# Fitting a minibinder to the strands and loops of PhnB

The starting design is a helical minibinder of 65 residues that lies across strands and loops of PhnB, a putative glyoxalase superfamily protein. Every structure and outcome here is computed, and none is measured.

Target sequence: MNLPNGYQQVMPYLIVPRAAAFMAFVQTVFGATERMKVMRDESLIMHAELQIGGSVIMLADATEEYQQQNAGLFICVENCDETYKIAMDNGAECVMEPVNQDYGRSAGIIDPFGNTWWVTSDVK

Starting binder: SLTIEELIQRIYEIFKEKNYAPEALGPSHFRIQQILEDGELDEEEVKKRLRKIIKNAENGKPFEN

Predicted complex (target, then binder):
């Protein structure tokens, strides 16, 4: 199979409430950029894709017929503390405050859309 | 007739009109990207494959591309 540029062999597909706001959260907190977006109507997203560094995640709005499907995601960032603070300022809930671990500096958050993110950076 | 971009927009319009599931559009968009990036296809071959996606979407078979 030929893999299109920018895609990986495994790409999460999330179905979330308020998908436009979810996209804004990921863009603000993790520096994602929109690859594409197709609307179902004036407000609901039928399919969209975000680029986070070398990775793509896919998403759509939850509807009565196409119900919510969340994930736990592990993300490596430049500065764990900074990313954690931005997430909290944008409505995330704390699972684990930034702390040094053997593998790096790590935090855990739940975003306002039901996904858990494990955020890790080098110790600094 | 239609340009490559106009054919792609037609696909999205059909998916919207038929209220297809998000899981149907994802694979179709992936297939569109494969077609656009295939260095072996000229413009007419690209359009032919995009028209097949349109026809399948019109016929209620968005997964058969």
């Amino acid at each position: 199979m030929n893999l299109p540029n920018g895609y990986q062999q495994v790409m999460p597909y999330l179905i979330v409430p308020r998908a436009a706001a979810f996209m804004a959260f990921v863009q603000t907190v993790f520096g994602a950029t929109e690859r594409m977006k197709v609307m179902r109507d004036e407000s609901l997203i039928m399919h969209a894709e975000l680029q986070i560094g070398g990775s793509v995640i896919m998403l759509a709005d939850a509807t009565e017929e196409y119900q919510q499907q969340n994930a736990g995601l592990f993300i490596c960032v430049e500065n764990c503390d900074e990313t954690y603070k931005i997430a909290m300022d944008n409505g995330a809930e704390c699972v684990m405050e930034p702390v040094n671990q053997d593998y790096g500096r790590s935090a855990g958050i739940i975003d306002p859309f039901g996904n858990t993110w494990w955020v890790t950076s080098d110790v600094k | 007739s239609l340009t490559i971009e106009e054919l792609i927009q037609r696909i999205y319009e059909i998916f919207k009109e038929k209220n297809y599931a998000p899981e149907a559009l994802g694979p179709s968009h992936f297939r569109i990207q494969q077609i656009l990036e295939d260095g072996e296809l000229d413009e007419e071959e690209v359009k032919k494959r995009l028209r097949k996606i349109i026809k399948n979407a019109e016929n209620g078979k968005p997964f058969e591309n």

The binder's first helix and the following loop meet target Val38, Arg40, Met46 and Tyr66. Its second helix runs from target Tyr13, past Met36, to the target's N-terminal loop. Each round alters the baseline, meaning the best design so far.

## The third helix and the N-terminal contacts

What happens on changing binder asparagine 59 to glutamate, at a third-helix site with no lasting target contact? The ranking hardly moves, and the change is dropped. Glutamate finds no partner on the target either.

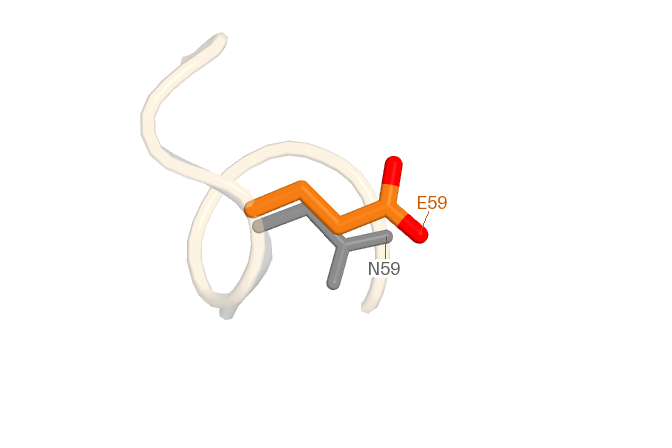
Asparagine 59 to glutamate, old side chain gray and new orange, with no target residues (blue in close-ups) near enough to draw. Only one of the repeated predictions is pictured each time, with dashes for its possible hydrogen bonds; only those that persist from model to model count as bonds in the text.

How about histidine 29 to lysine, glutamine 34 to tyrosine and glutamate 37 to leucine? His29 rests on target Met36, while Gln34 and Glu37 touch target Pro4 and hydrogen-bond to the backbone of Asn2 and Asn5, respectively.

This design ranks worse and is set aside. It cannot be placed reliably on the target, but disrupted backbone bonds are a plausible cost, since leucine's side chain cannot hydrogen-bond.

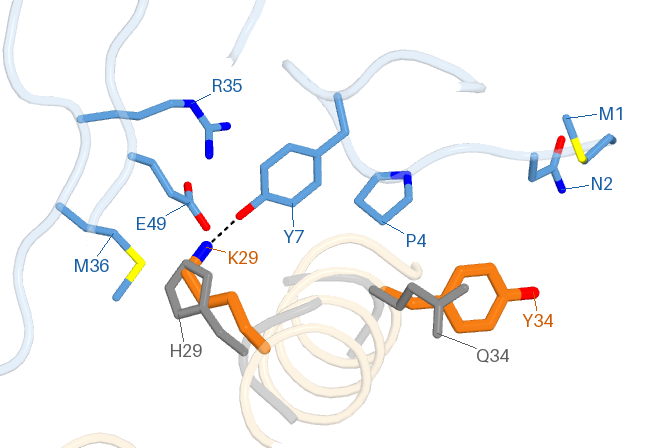
Histidine 29 to lysine and glutamine 34 to tyrosine, with target Asn2, Pro4 and Met36.

## Around the turn into the second helix

What comes of lysine 16 to arginine, alanine 21 to proline and proline 22 to glycine? Lys16 touches target Arg40, and Ala21 touches Tyr66. Pro22 nestles against target Tyr13, Ala60 and Tyr66, bonding to Tyr13 through its backbone.

The modelled interaction gets stronger, making this the baseline. Arg16 adds a hydrogen bond to the target's Met39 backbone and contact with Met46, while Pro21 stays on Tyr66. Gly22 keeps only the backbone bond, and binder Glu23 settles against target Tyr13 and Ile15. Arginine's reach or a reshaped turn could be responsible.

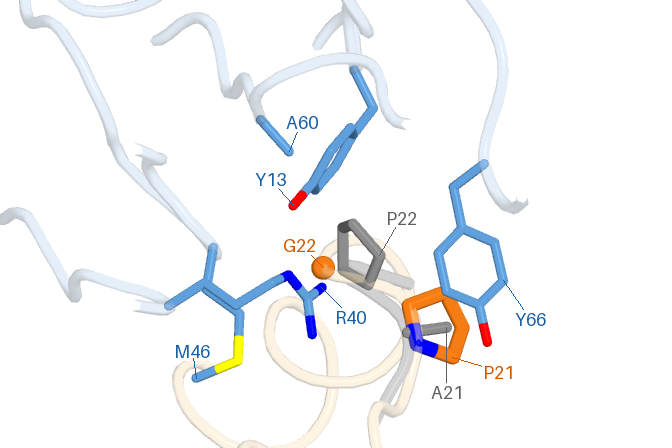
Proline 22 to glycine and alanine 21 to proline, beside target Tyr13, Ala60 and Tyr66.

Where do arginine 16 to lysine, asparagine 19 to aspartate and histidine 29 to arginine lead? On the target, Arg16 holds Met39, Arg40 and Met46, Asn19 bonds to Arg40, Glu65 and Tyr66, and His29 touches Met36.

The result is about level, so the baseline stands. Asp19 and Arg29 form salt bridges with target Arg40 and Glu49, but approach the like charges of Glu65 and Arg35. Lys16 only grazes its partners, and some packing elsewhere is lost. Gains and losses may cancel.

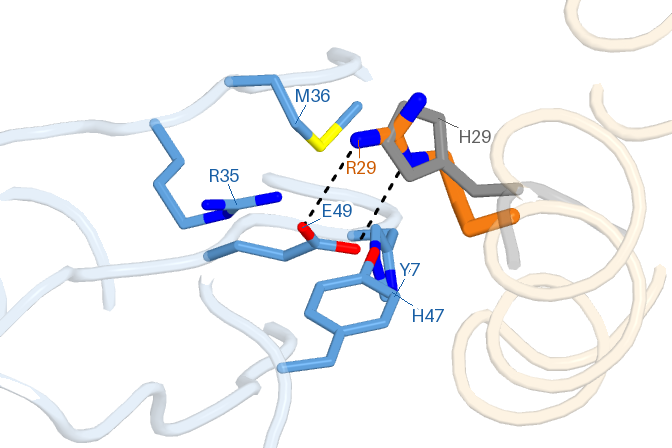
Histidine 29 to arginine, among target Arg35, Met36, His47 and Glu49.

How does the design take glycine 22 to methionine, glutamate 23 to leucine and leucine 25 to tyrosine? The backbones of Gly22 and Glu23 bond to target Tyr13, Glu23 leans on Tyr13 and Ile15, and Leu25 sits among target Val38, Met46 and His47.

It ranks worse and is discarded. No dependable arrangement emerges, so crowding by the larger side chains is only a guess.

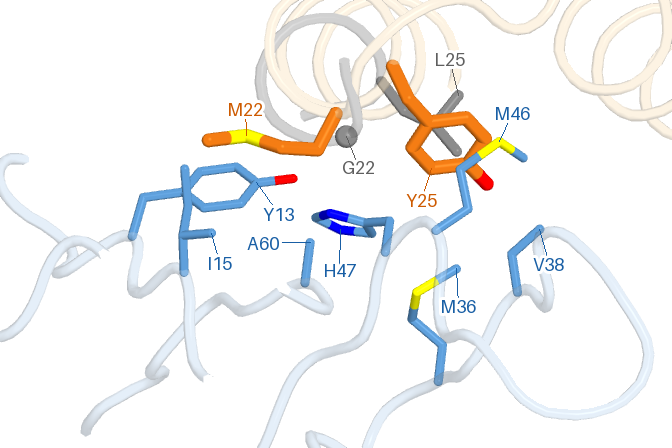
Glycine 22 to methionine and leucine 25 to tyrosine, with target Tyr13, Val38 and Met46.

Does leucine 2 to methionine matter, at a binder tip with no regular target contact? The modelled interaction is essentially unchanged, and leucine stays. Methionine does not engage the target either.

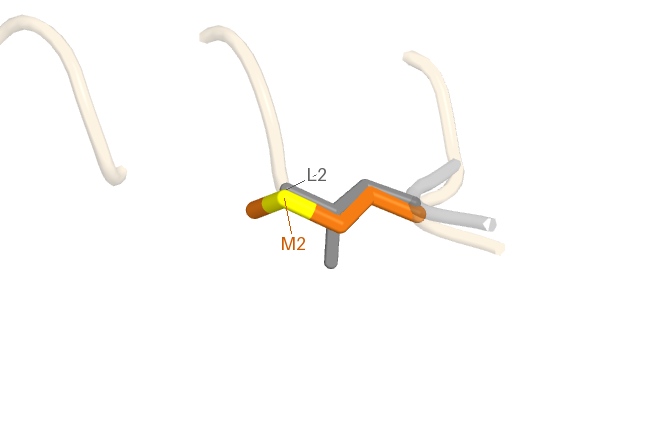
Leucine 2 to methionine, with no target residue in range.

What about binder leucine 25 to methionine alone, where leucine meets target Val38, Met46 and His47? The two rank alike, and the baseline holds. Methionine loses Val38 but keeps the others, suggesting that this patch accepts different hydrophobic shapes.

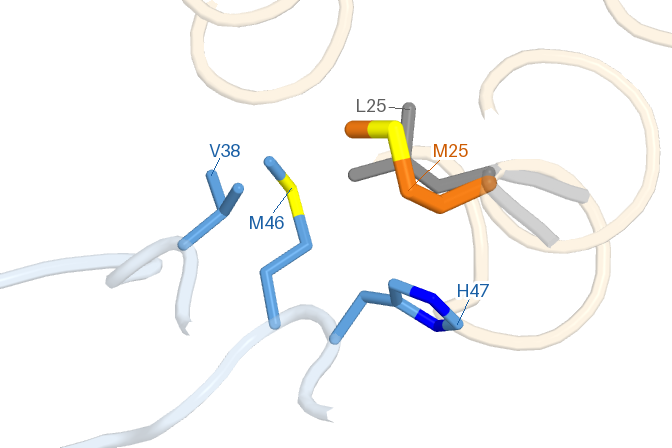
Leucine 25 to methionine, against target Val38, Met46 and His47.

What if asparagine 19 to aspartate joins glycine 22 to proline and leucine 25 to phenylalanine? On the target, Asn19 bonds to Arg40, Glu65 and Tyr66, Gly22 bonds to Tyr13, and Leu25 covers the Val38 patch.

The ranking stays about where it was, and nothing is kept. Phe25 retains leucine's partners, and Asp19 pairs with target Arg40 but sits near negative Glu65. Pro22 touches target Tyr13, Ile15, Ala60 and Tyr66 as binder Glu23 loses its packing, apparently an even trade.

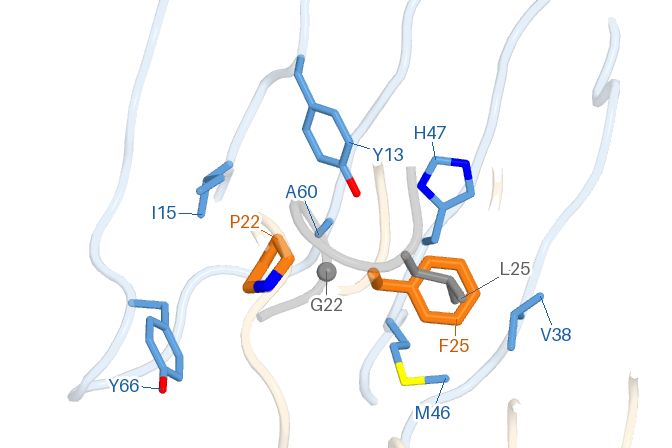
Glycine 22 to proline and leucine 25 to phenylalanine, near target Tyr13, Val38 and His47.

How do arginine 16 to phenylalanine, tyrosine 20 to tryptophan and glycine 22 to isoleucine fare? Arg16 bonds to the target's Met39 backbone, while the backbones of Tyr20 and Gly22 bond to target Arg40 and Tyr13.

The modelled interaction gets far weaker, and the changes are dropped. The binder's placement is uncertain, though losing arginine's hydrogen bond and putting a branched side chain in the turn may both hurt.

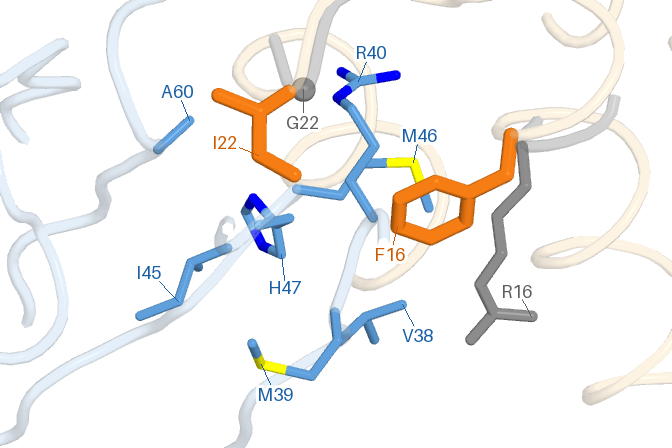
Arginine 16 to phenylalanine and glycine 22 to isoleucine, overlaid on the earlier pose near target Met39, Arg40 and Ala60.

## The middle of the second helix and its surroundings

What does binder serine 28 to alanine do, given that serine has no stable target contact? It ranks better and enters the baseline. Alanine makes no such contact either, so contacts do not explain this. Its preference for helices may steady the second helix.

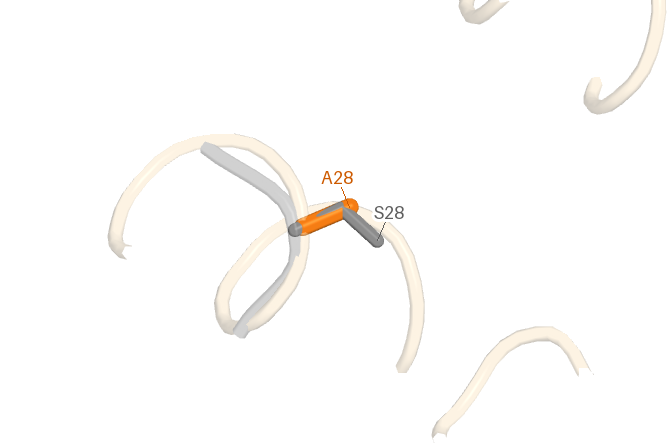
Serine 28 to alanine, with no target residue nearby.

What follows from leucine 2 to methionine, histidine 29 to tyrosine and lysine 55 to glutamate? Of these binder residues, only His29 consistently touches the target, at Met36.

This round strengthens the modelled interaction, and all three carry forward. Tyr29 spans target Met36 and Glu49, while the other two stay off the interface. The larger ring is a likely contributor, though it is not tested alone.

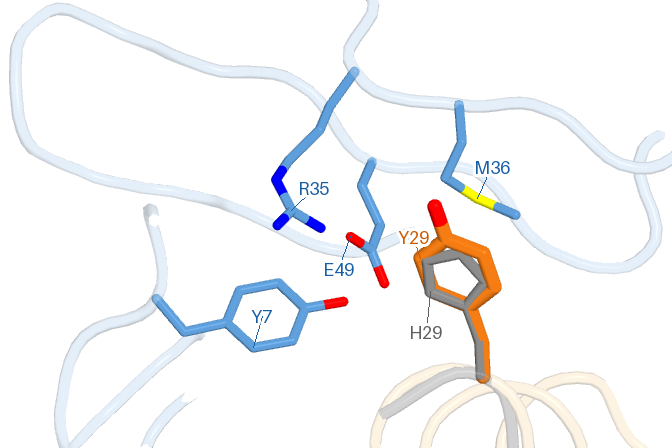
Histidine 29 to tyrosine, beside target Met36 and Glu49.

Does reversing a charge, arginine 51 to glutamate, register at a third-helix site outside the interface? The design ranks much as before, so arginine remains. Glutamate likewise has no lasting target partner.

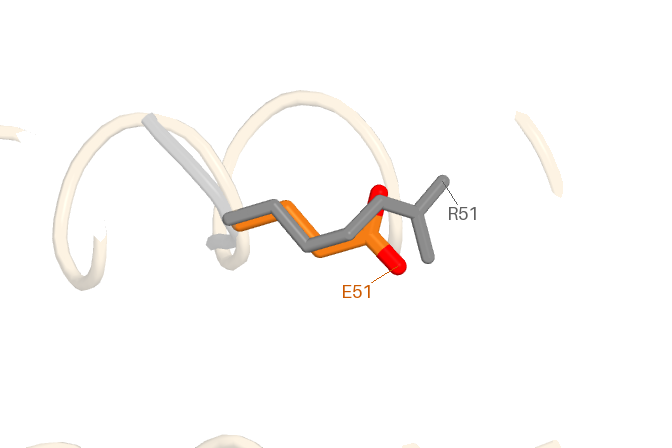
Arginine 51 to glutamate, with no target residue close enough to show.

And proline 27 to valine, where the binder's proline has no persistent hold on the target? The modelled interaction gets far stronger, giving a new baseline. Val27 also stays off the target, but binder Gln33 gains hydrogen bonds to target Tyr7 and Arg35, while Glu23 leaves target Ile15. Proline lacks the amide hydrogen that helices use for bonding, so replacing it probably lets this helix settle and position Gln33.

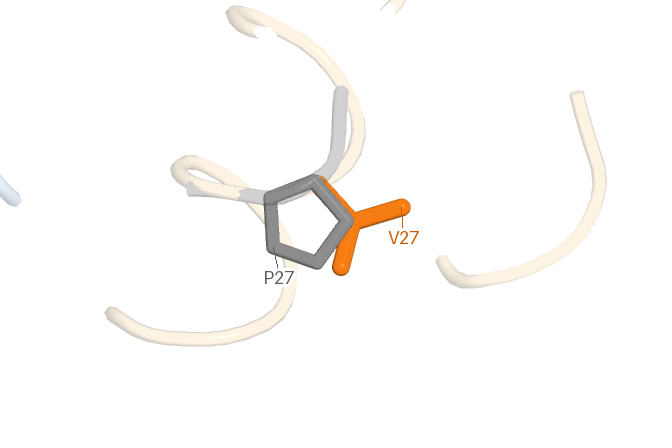
Proline 27 to valine, with no target residue in view.

What is the effect of glycine 22 to valine, tyrosine 29 to methionine and glutamine 33 to isoleucine? On the target, Gly22 bonds to Tyr13, Tyr29 covers Met36 and Glu49, and Gln33 touches Pro4 and bonds to Tyr7 and Arg35.

The design ranks far worse and is abandoned. Val22 adds packing, Met29 trades target Glu49 for His47, and Ile33 touches the target without glutamine's hydrogen bonds. Binder Tyr20 and Glu23 also lose their backbone bonds. The new hydrophobic contact seemingly cannot repay these polar losses.

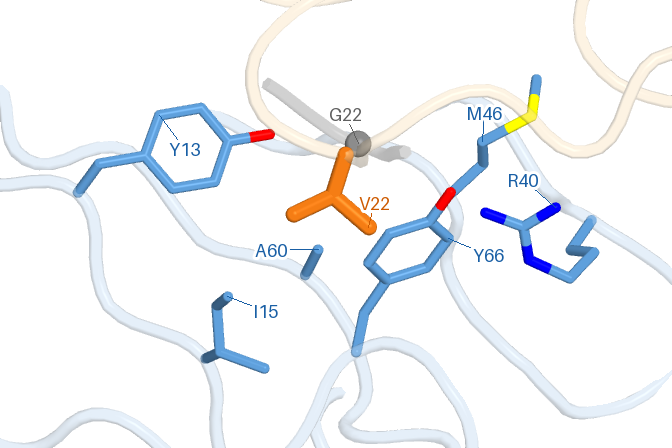
Glycine 22 to valine, facing target Tyr13, Ile15 and Ala60.

## In and around the binder's loops

How do phenylalanine 15 to isoleucine, asparagine 19 to lysine and glutamate 23 to leucine play out? On the target, Phe15 touches Met46, Asn19 bonds to Arg40, Glu65 and Tyr66, and Glu23 holds Tyr13.

A weaker modelled interaction leaves the baseline in place. Ile15 and Leu23 keep the old contacts, but Lys19 retains only its backbone bond to target Tyr66, and binder Gln33 loses its hydrogen bonds. Those missing bonds may explain the decline.

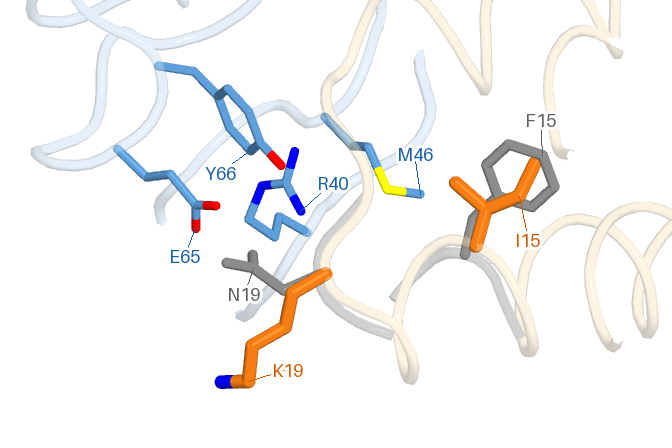
Asparagine 19 to lysine and phenylalanine 15 to isoleucine, with target Arg40, Met46 and Glu65.

What does binder asparagine 19 to aspartate do alone, amid those bonds to target Arg40, Glu65 and Tyr66? It makes little difference, and asparagine stays. Aspartate keeps the Tyr66 bond and forms a salt bridge with Arg40, which repulsion from Glu65 probably offsets.

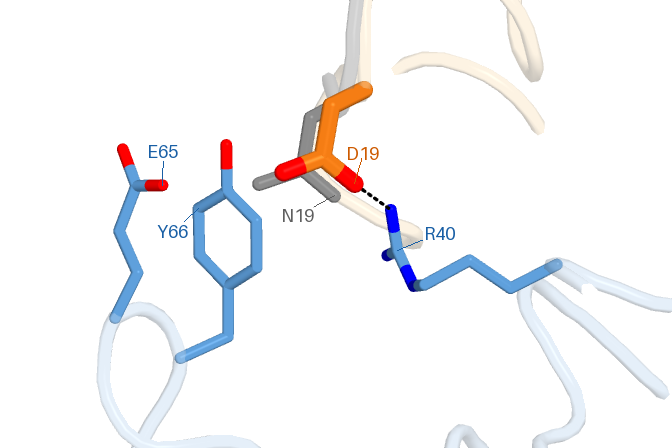
Asparagine 19 to aspartate, near target Arg40, Glu65 and Tyr66.

Does glutamate 40 to serine count for anything, at a binder loop site lacking regular target contact? The ranking holds roughly steady, and the change is not adopted. Serine also remains outside the interface.

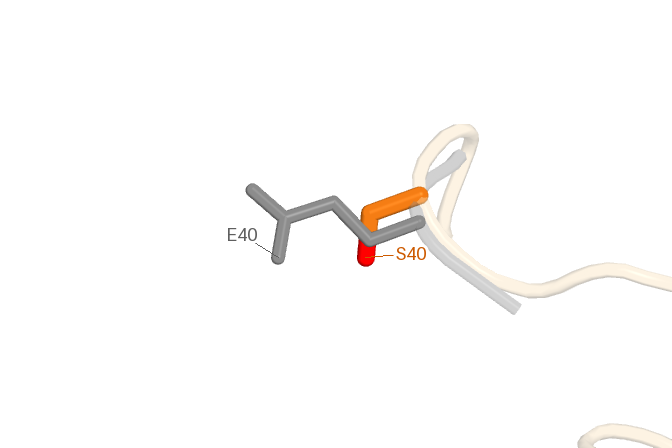
Glutamate 40 to serine, with no target residue near enough to draw.

## The whole interface

The best design comes from the round changing proline 27 to valine, and it ranks far better than the start, with a confidently predicted interface. Its new residues are Met2, Arg16, Pro21, Gly22, Val27, Ala28, Tyr29 and Glu55.

Final binder: SMTIEELIQRIYEIFREKNYPGEALGVAYFRIQQILEDGELDEEEVKKRLRKIIENAENGKPFEN

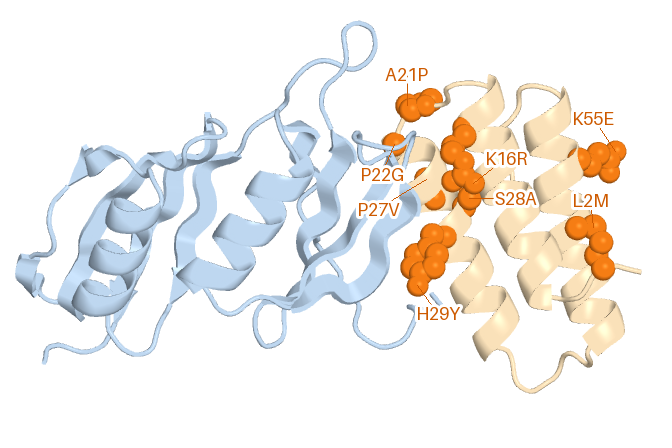
The final complex, target pale blue and binder pale orange, with side chains that differ from the start as orange spheres.

The predictions favor hydrophobic cover for the target's strands around Val38 and Met46, supplied by binder Tyr12, Phe15 and Leu25, with some freedom of shape at 25. Aromatic binder residues Tyr29 and Phe30 cover target Met36 and the N-terminal loop, respectively.

Around that cover, they favor hydrogen-bonding side chains: arginine at binder position 16, glutamine at 33 and 34, and glutamate at 37. Asparagine or aspartate suits position 19, between opposite target charges. At 27 and 28, valine and alanine outrank proline and serine without directly engaging the target.

They argue against proline at 27 and against trading hydrogen bonds for hydrophobic bulk. Position 22 accepts glycine or proline, whereas every design with methionine, isoleucine or valine there ranks worse, although each also carries other changes.